Shaping a nanobody against an Actinomyces LysM protein

How does a binder cover exposed tryptophans and prolines while also satisfying the polar side chains beside them? That is the problem posed by this site on a LysM peptidoglycan-binding domain-containing protein from Actinomyces. All structures and binding outcomes here are computed, and none has been measured.

Target sequence: MEPGDSGTGSPADRAPDGSATGRHVVVRGESLWSITAGLLPQDAGNAGIARAWPVLYRANAQTIGPDPSLITPGTVLTIPADLPGLEPAAGAQPG

Starting nanobody: QVQLQESGGGLVQAGGSLRLSCAASGNILSINPMGWYRQAPGKEREFVAAIFSTGRAYYADSVKGRFTISRDNAKNTVYLQMNSLKPEDTAVYYCASLMYDYWGQGTQVTVSS

Here is the predicted structure of the unmutated complex.
Amino acid sequence: MEPGDSGTGSPADRAPDGSATGRHVVVRGESLWSITAGLLPQDAGNAGIARAWPVLYRANAQTIGPDPSLITPGTVLTIPADLPGLEPAAGAQPG
Amino acid sequence: QVQLQESGGGLVQAGGSLRLSCAASGNILSINPMGWYRQAPGKEREFVAAIFSTGRAYYADSVKGRFTISRDNAKNTVYLQMNSLKPEDTAVYYCASLMYDYWGQGTQVTVSS
Repeated sequence: MEPGDSGTGSPADRAPDGSATGRHVVVRGESLWSITAGLLPQDAGNAGIARAWPVLYRANAQTIGPDPSLITPGTVLTIPADLPGLEPAAGAQPG
Repeated sequence: QVQLQESGGGLVQAGGSLRLSCAASGNILSINPMGWYRQAPGKEREFVAAIFSTGRAYYADSVKGRFTISRDNAKNTVYLQMNSLKPEDTAVYYCASLMYDYWGQGTQVTVSS
């Protein structure tokens, strides 16, 4: 049923160029918290991270599994384009 | 089905300490990250601290170095040790599951000058 497509036309082609969206390969010692922190501006703070990390988890729940604390190095996470805090208050909203 | 119950709030002078407890029903602490949030009158609820099942903990910048979150999985309880309290820490403190929308009823902390 599949067309002659190789089946490798990954959604990664849809990620905006030059942005924080896309993919992240988990490195030893990282957590969803630290990964989320790296995706946000430094002035977002832990409050911003707390708001954003569950969205990152939900976008990757099938890959990560039911315990968000258990992520394996080498796992490829999809960075949702609408991750909260990619639009920090200084850059995303008037005033 | 899952219930969270905070305790340990009260009135304290600036510079003082309080320890909050959050007892959970059910076995949600074994894998679910837990957190403390607070809401002052007329303000939005804000993040205070989180702890993951591995024991890793994270804090809002405003409380880092003064507050310590911990967990005791055997007692199914999360704690928030609050030291060097300031009047701006006055709020209702809520325990919450970070993965689910389970919230406690809150415990009042009032820090007087």

Residues are numbered sequentially along each chain, not by an antibody scheme. Each mutant is made from, and compared with, the best design so far.

Q: Binder F52, in CDR2, rests against target W33, W53 and S69. Does F52L make the nanobody bind better?

A: No, it is predicted to bind worse. No reliable pose emerges, so the reason is uncertain, but leucine may be too small to replace an aromatic ring against the tryptophans.

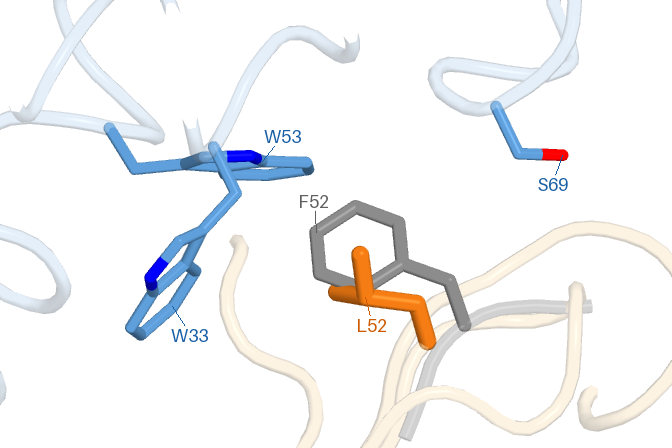
F52L, with the old side chain in gray, the new one in orange and target W33, W53 and S69 in blue. Here and below, any dashes link polar atoms that lie close in one sampled model; some don't hold up in repeat predictions, and the text doesn't count them.

Q: Binder I31 touches target D67, and binder Y58 lies against target W33. How does I31E/Y58T affect the bound state?

A: The modelled complex is greatly destabilised and has no dependable pose. Glutamate may repel the target's aspartate, and threonine lacks tyrosine's ring, but the two effects cannot be separated.

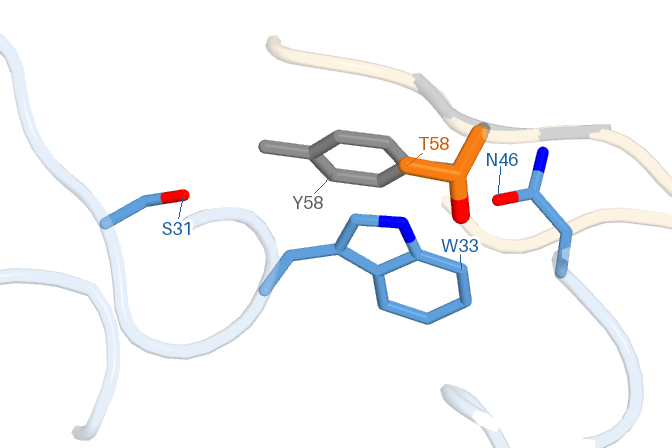
Y58T, laid onto the earlier design's pose, near target S31, W33 and N46.

Q: Binder F52 meets target W33, W53 and S69, while binder T54 only grazes that serine. What is the predicted effect of F52W/T54N?

A: Positive, and both substitutions are carried forward. W52 keeps the old partners and adds target P68, while N54 makes no lasting contact. The gain comes even though binder P33 loses target P68 and binder S53 stops hydrogen bonding to target S69. The larger ring plausibly covers more nonpolar surface, though neither substitution is tested alone.

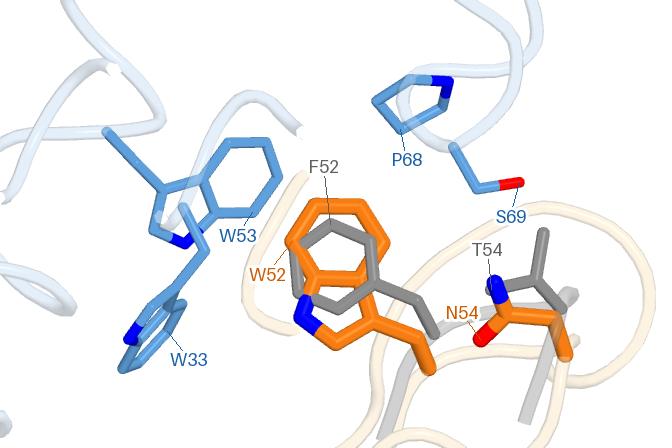
F52W/T54N with target W33, W53, P68 and S69.

Q: Binder N32, in CDR1, has no consistent contact with the target at this stage. Does N32D make a weaker binder?

A: Yes, weaker by prediction. The aspartate finds no partner either, and binder W52 loses touch with target W33. The added charge may disturb the loops indirectly.

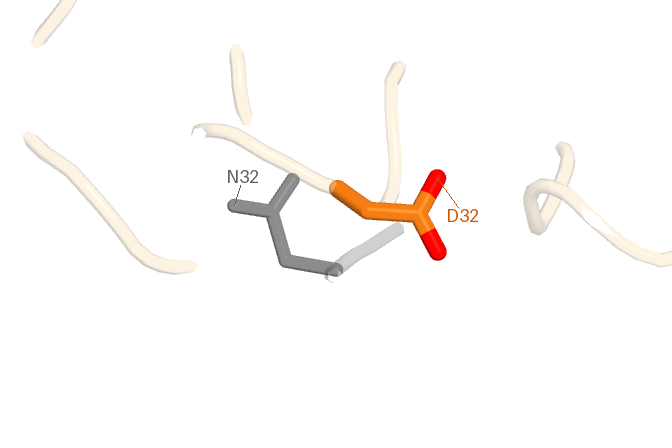
N32D, with no target residue close enough to draw.

Q: Binder I31 now only brushes target D67 and P68. Is I31T worth synthesizing for tighter binding?

A: No, it is expected to bind worse. Threonine lightly touches the same residues and target S69, and such faint contacts do not explain the loss.

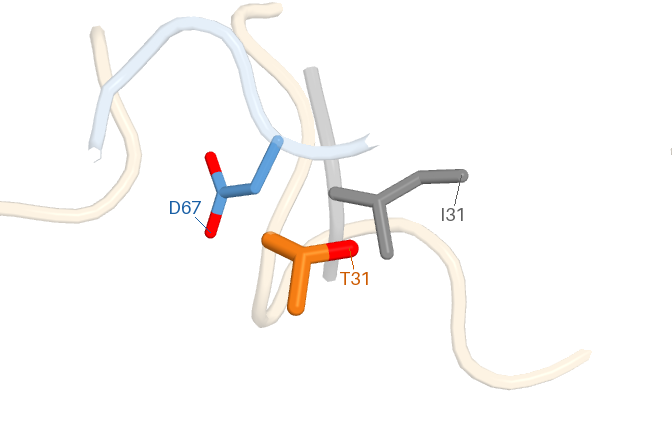
I31T beside target D67.

Q: Binder I31 skims target D67 and P68, and binder Y58 leans on target W33. Does I31H/Y58R improve binding?

A: No, predicted binding falls sharply, and the nanobody cannot be placed with confidence. Losing the ring beside the target's tryptophan is a plausible cause, but the histidine may contribute.

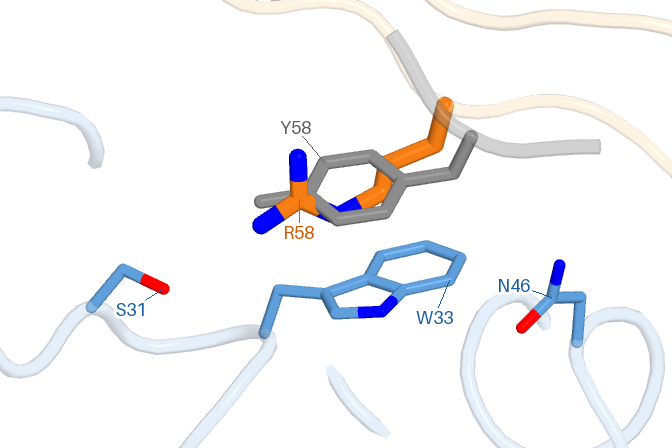
Y58R with target S31, W33 and N46.

Q: Binder L98, in CDR3, just reaches target W53 and P54. What does L98M do to the bound state?

A: It stabilises the modelled complex, and M98 joins the best design so far. Methionine settles against target A50 and W53. Its longer, unbranched chain probably reaches a helical surface that leucine only grazes.

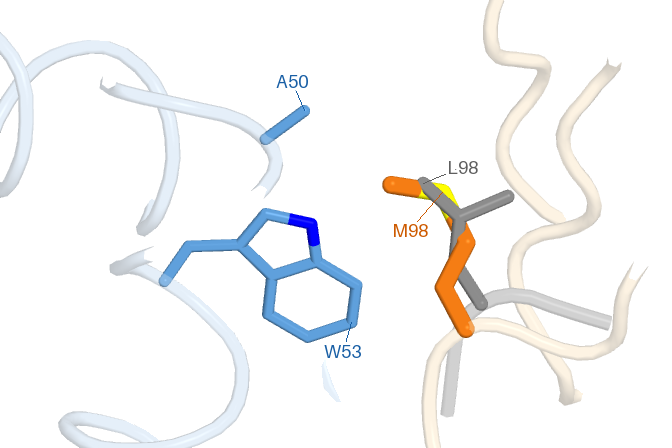
L98M with target A50 and W53.

Q: Binder P33 sits against target W53 and P68 in the current model, and binder Y58 against target W33. In brief, what is the effect of P33D/Y58N?

A: Strongly negative in the prediction, with no trustworthy pose. Burying a carboxylate against nonpolar rings is usually costly, and asparagine offers a tryptophan little surface, so either could be responsible.

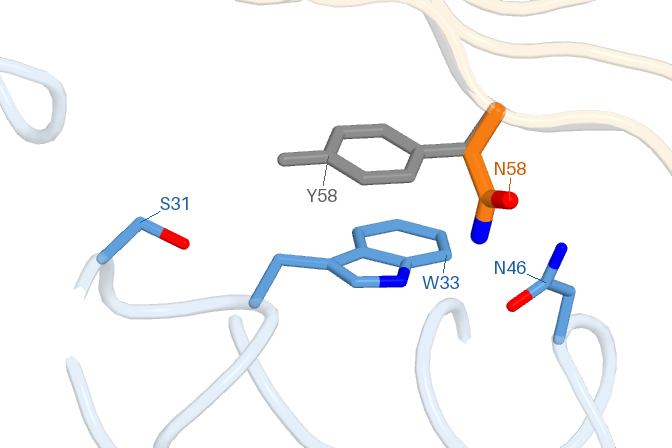
Y58N, laid onto the earlier design's pose, near target S31, W33 and N46.

Q: Binder Y59 hydrogen bonds through its backbone to target N46. Does Y59W weaken binding?

A: Yes, computed binding is weaker. The hydrogen bond survives, as a backbone interaction often does when the side chain changes, so the contacts leave the loss unexplained.

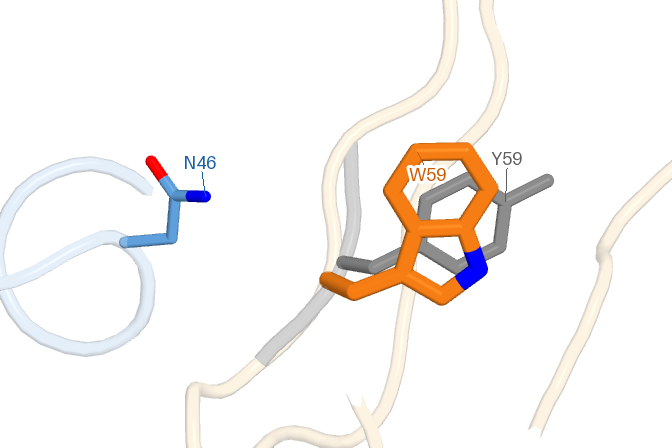
Y59W beside target N46.

Q: Binder Y58 contacts target W33. Is Y58F worth making if the goal is tighter binding?

A: Probably not, since predicted binding is about the same, and tyrosine stays. Phenylalanine still lies against target W33, which suggests that the hydroxyl adds little.

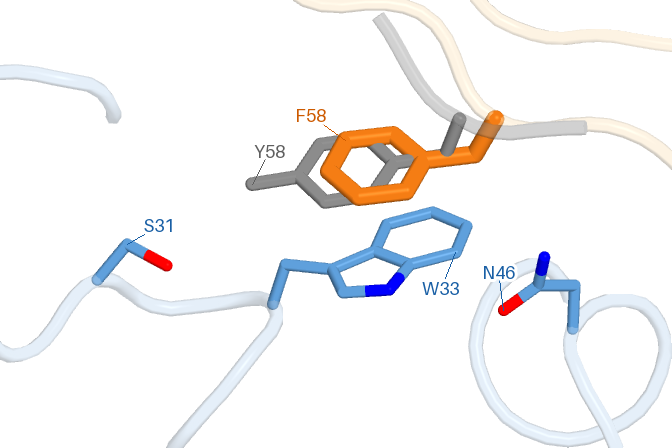
Y58F with target S31, W33 and N46.

Q: Binder N54 has no regular partner, and the backbone of binder Y59 bonds to target N46. Does N54R/Y59W make the nanobody bind better?

A: No, modelled binding stays about level, and neither substitution is kept. R54 brushes target D67, S69 and L70, and the backbone bond persists. Since Y59W alone is unfavorable, arginine may be compensating, perhaps through attraction to the aspartate.

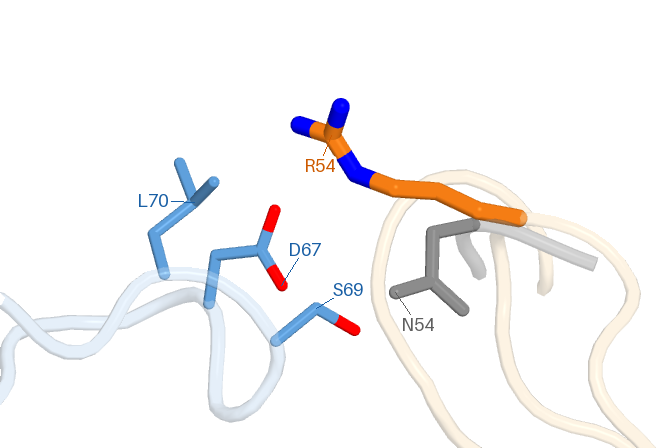
N54R with target D67, S69 and L70.

Q: Binder P33, in CDR1, nestles against target W53 and P68. How would you characterise the impact of P33I on the bound state?

A: The computed complex is destabilised. Isoleucine touches the same residues, so the contacts give no clear reason, though its bulk may crowd the space.

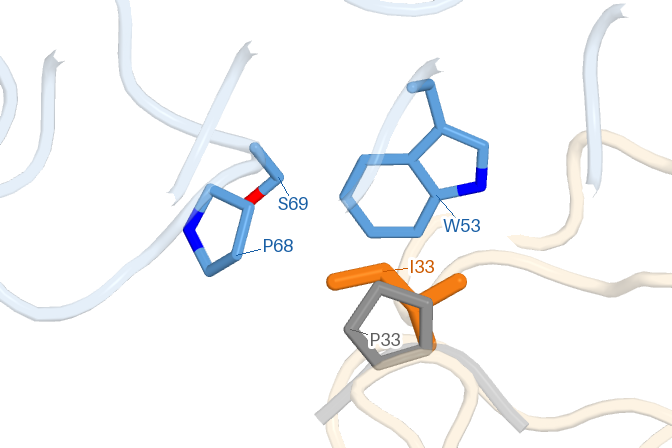
P33I with target W53, P68 and S69.

Q: With binder P33 still against target W53 and P68, what is the predicted effect of P33V?

A: Positive, and V33 is carried forward. Valine keeps the same partners. It is one carbon smaller than isoleucine, so it may fit a tight nonpolar space more snugly than proline without overfilling it.

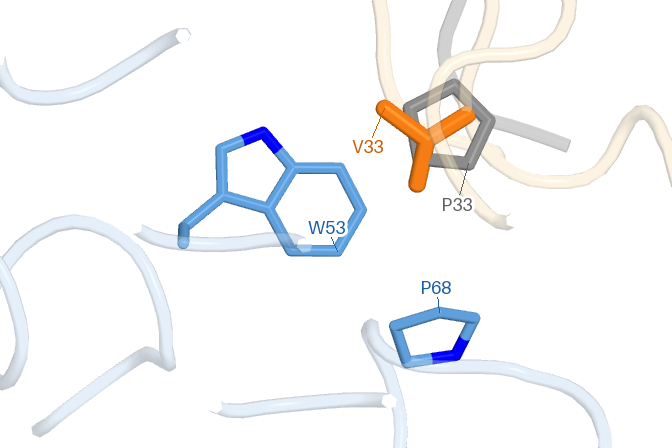
P33V with target W53 and P68.

Q: Binder M99 lies against target Y57 and P68, and its backbone hydrogen bonds to target R58. Does M99F make a weaker binder?

A: Yes, a much weaker one by prediction. Phenylalanine retains target Y57 but loses target P68 and the hydrogen bond. A rigid ring probably cannot follow methionine's path and displaces the backbone.

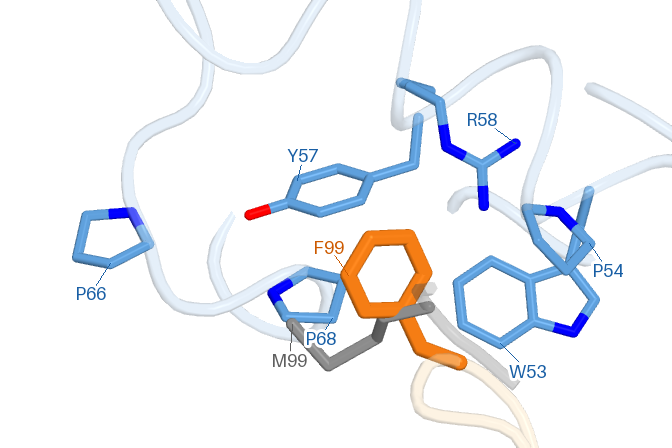
M99F among target W53, P54, Y57, R58, P66 and P68.

Q: Binder Y58 still rests on target W33. Is Y58S worth synthesizing for a tighter complex?

A: No, it is expected to bind far worse. Serine still contacts target W33, but offers much less surface. Taken with the neutral Y58F, this single substitution suggests that the aromatic ring is what matters here.

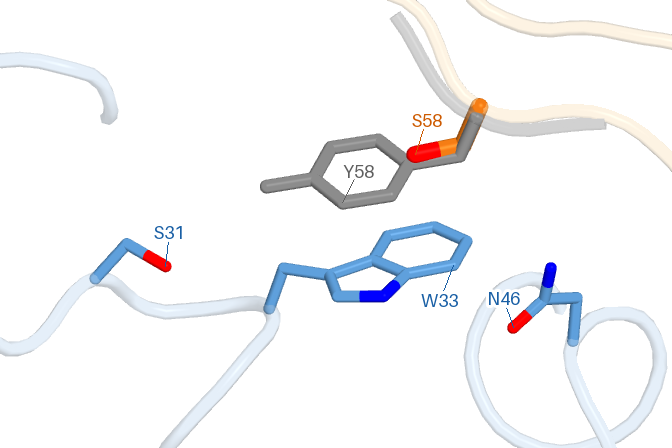
Y58S with target S31, W33 and N46.

Q: Binder N54 now sits against target S69. Does N54L improve binding?

A: No, predicted binding is about the same, and asparagine stays. Leucine makes the same contact, suggesting that this position tolerates both polar and nonpolar side chains.

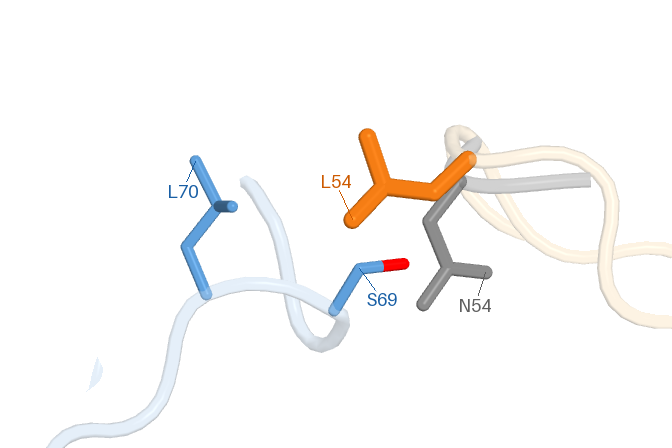
N54L with target S69 and L70.

The best design overall is P33V/F52W/T54N/L98M. It is predicted to bind far better than the starting nanobody, and its interface is modelled with confidence.

Final sequence: QVQLQESGGGLVQAGGSLRLSCAASGNILSINVMGWYRQAPGKEREFVAAIWSNGRAYYADSVKGRFTISRDNAKNTVYLQMNSLKPEDTAVYYCASMMYDYWGQGTQVTVSS

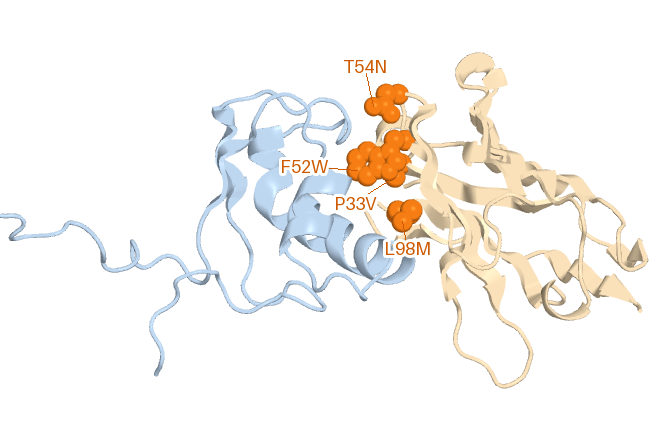
The whole final complex, with the target in pale blue, the binder in pale orange and the side chains that differ from the start as orange spheres.

The predictions favor a binder that covers target W33, W53 and P68 with closely fitted nonpolar side chains. In CDR2, that means a large aromatic at position 52, where tryptophan gains in company with T54N, and tyrosine or phenylalanine at 58. Binder position 33 suits a compact valine. In CDR3, flexible methionines do best among the residues tried, with M98 on target A50 and W53, and M99 on target Y57 and P68.

Around this core, the final model has hydrogen bonds from binder S53 to target D67 and S69, from binder N32 to the backbone of target P66, and from the backbones of binder Y59 and M99 to target N46 and R58, respectively. Binder F47 covers target N46, A47 and A50, and binder Y100 meets target R58, though neither is varied. Binder position 54 appears tolerant.

On the binder, the predictions argue against removing the ring at 52 or 58, placing the bulkier isoleucine at 33 or phenylalanine at 99, and introducing aspartate at 32. They also favor keeping I31 and Y59, for reasons the contacts do not reveal.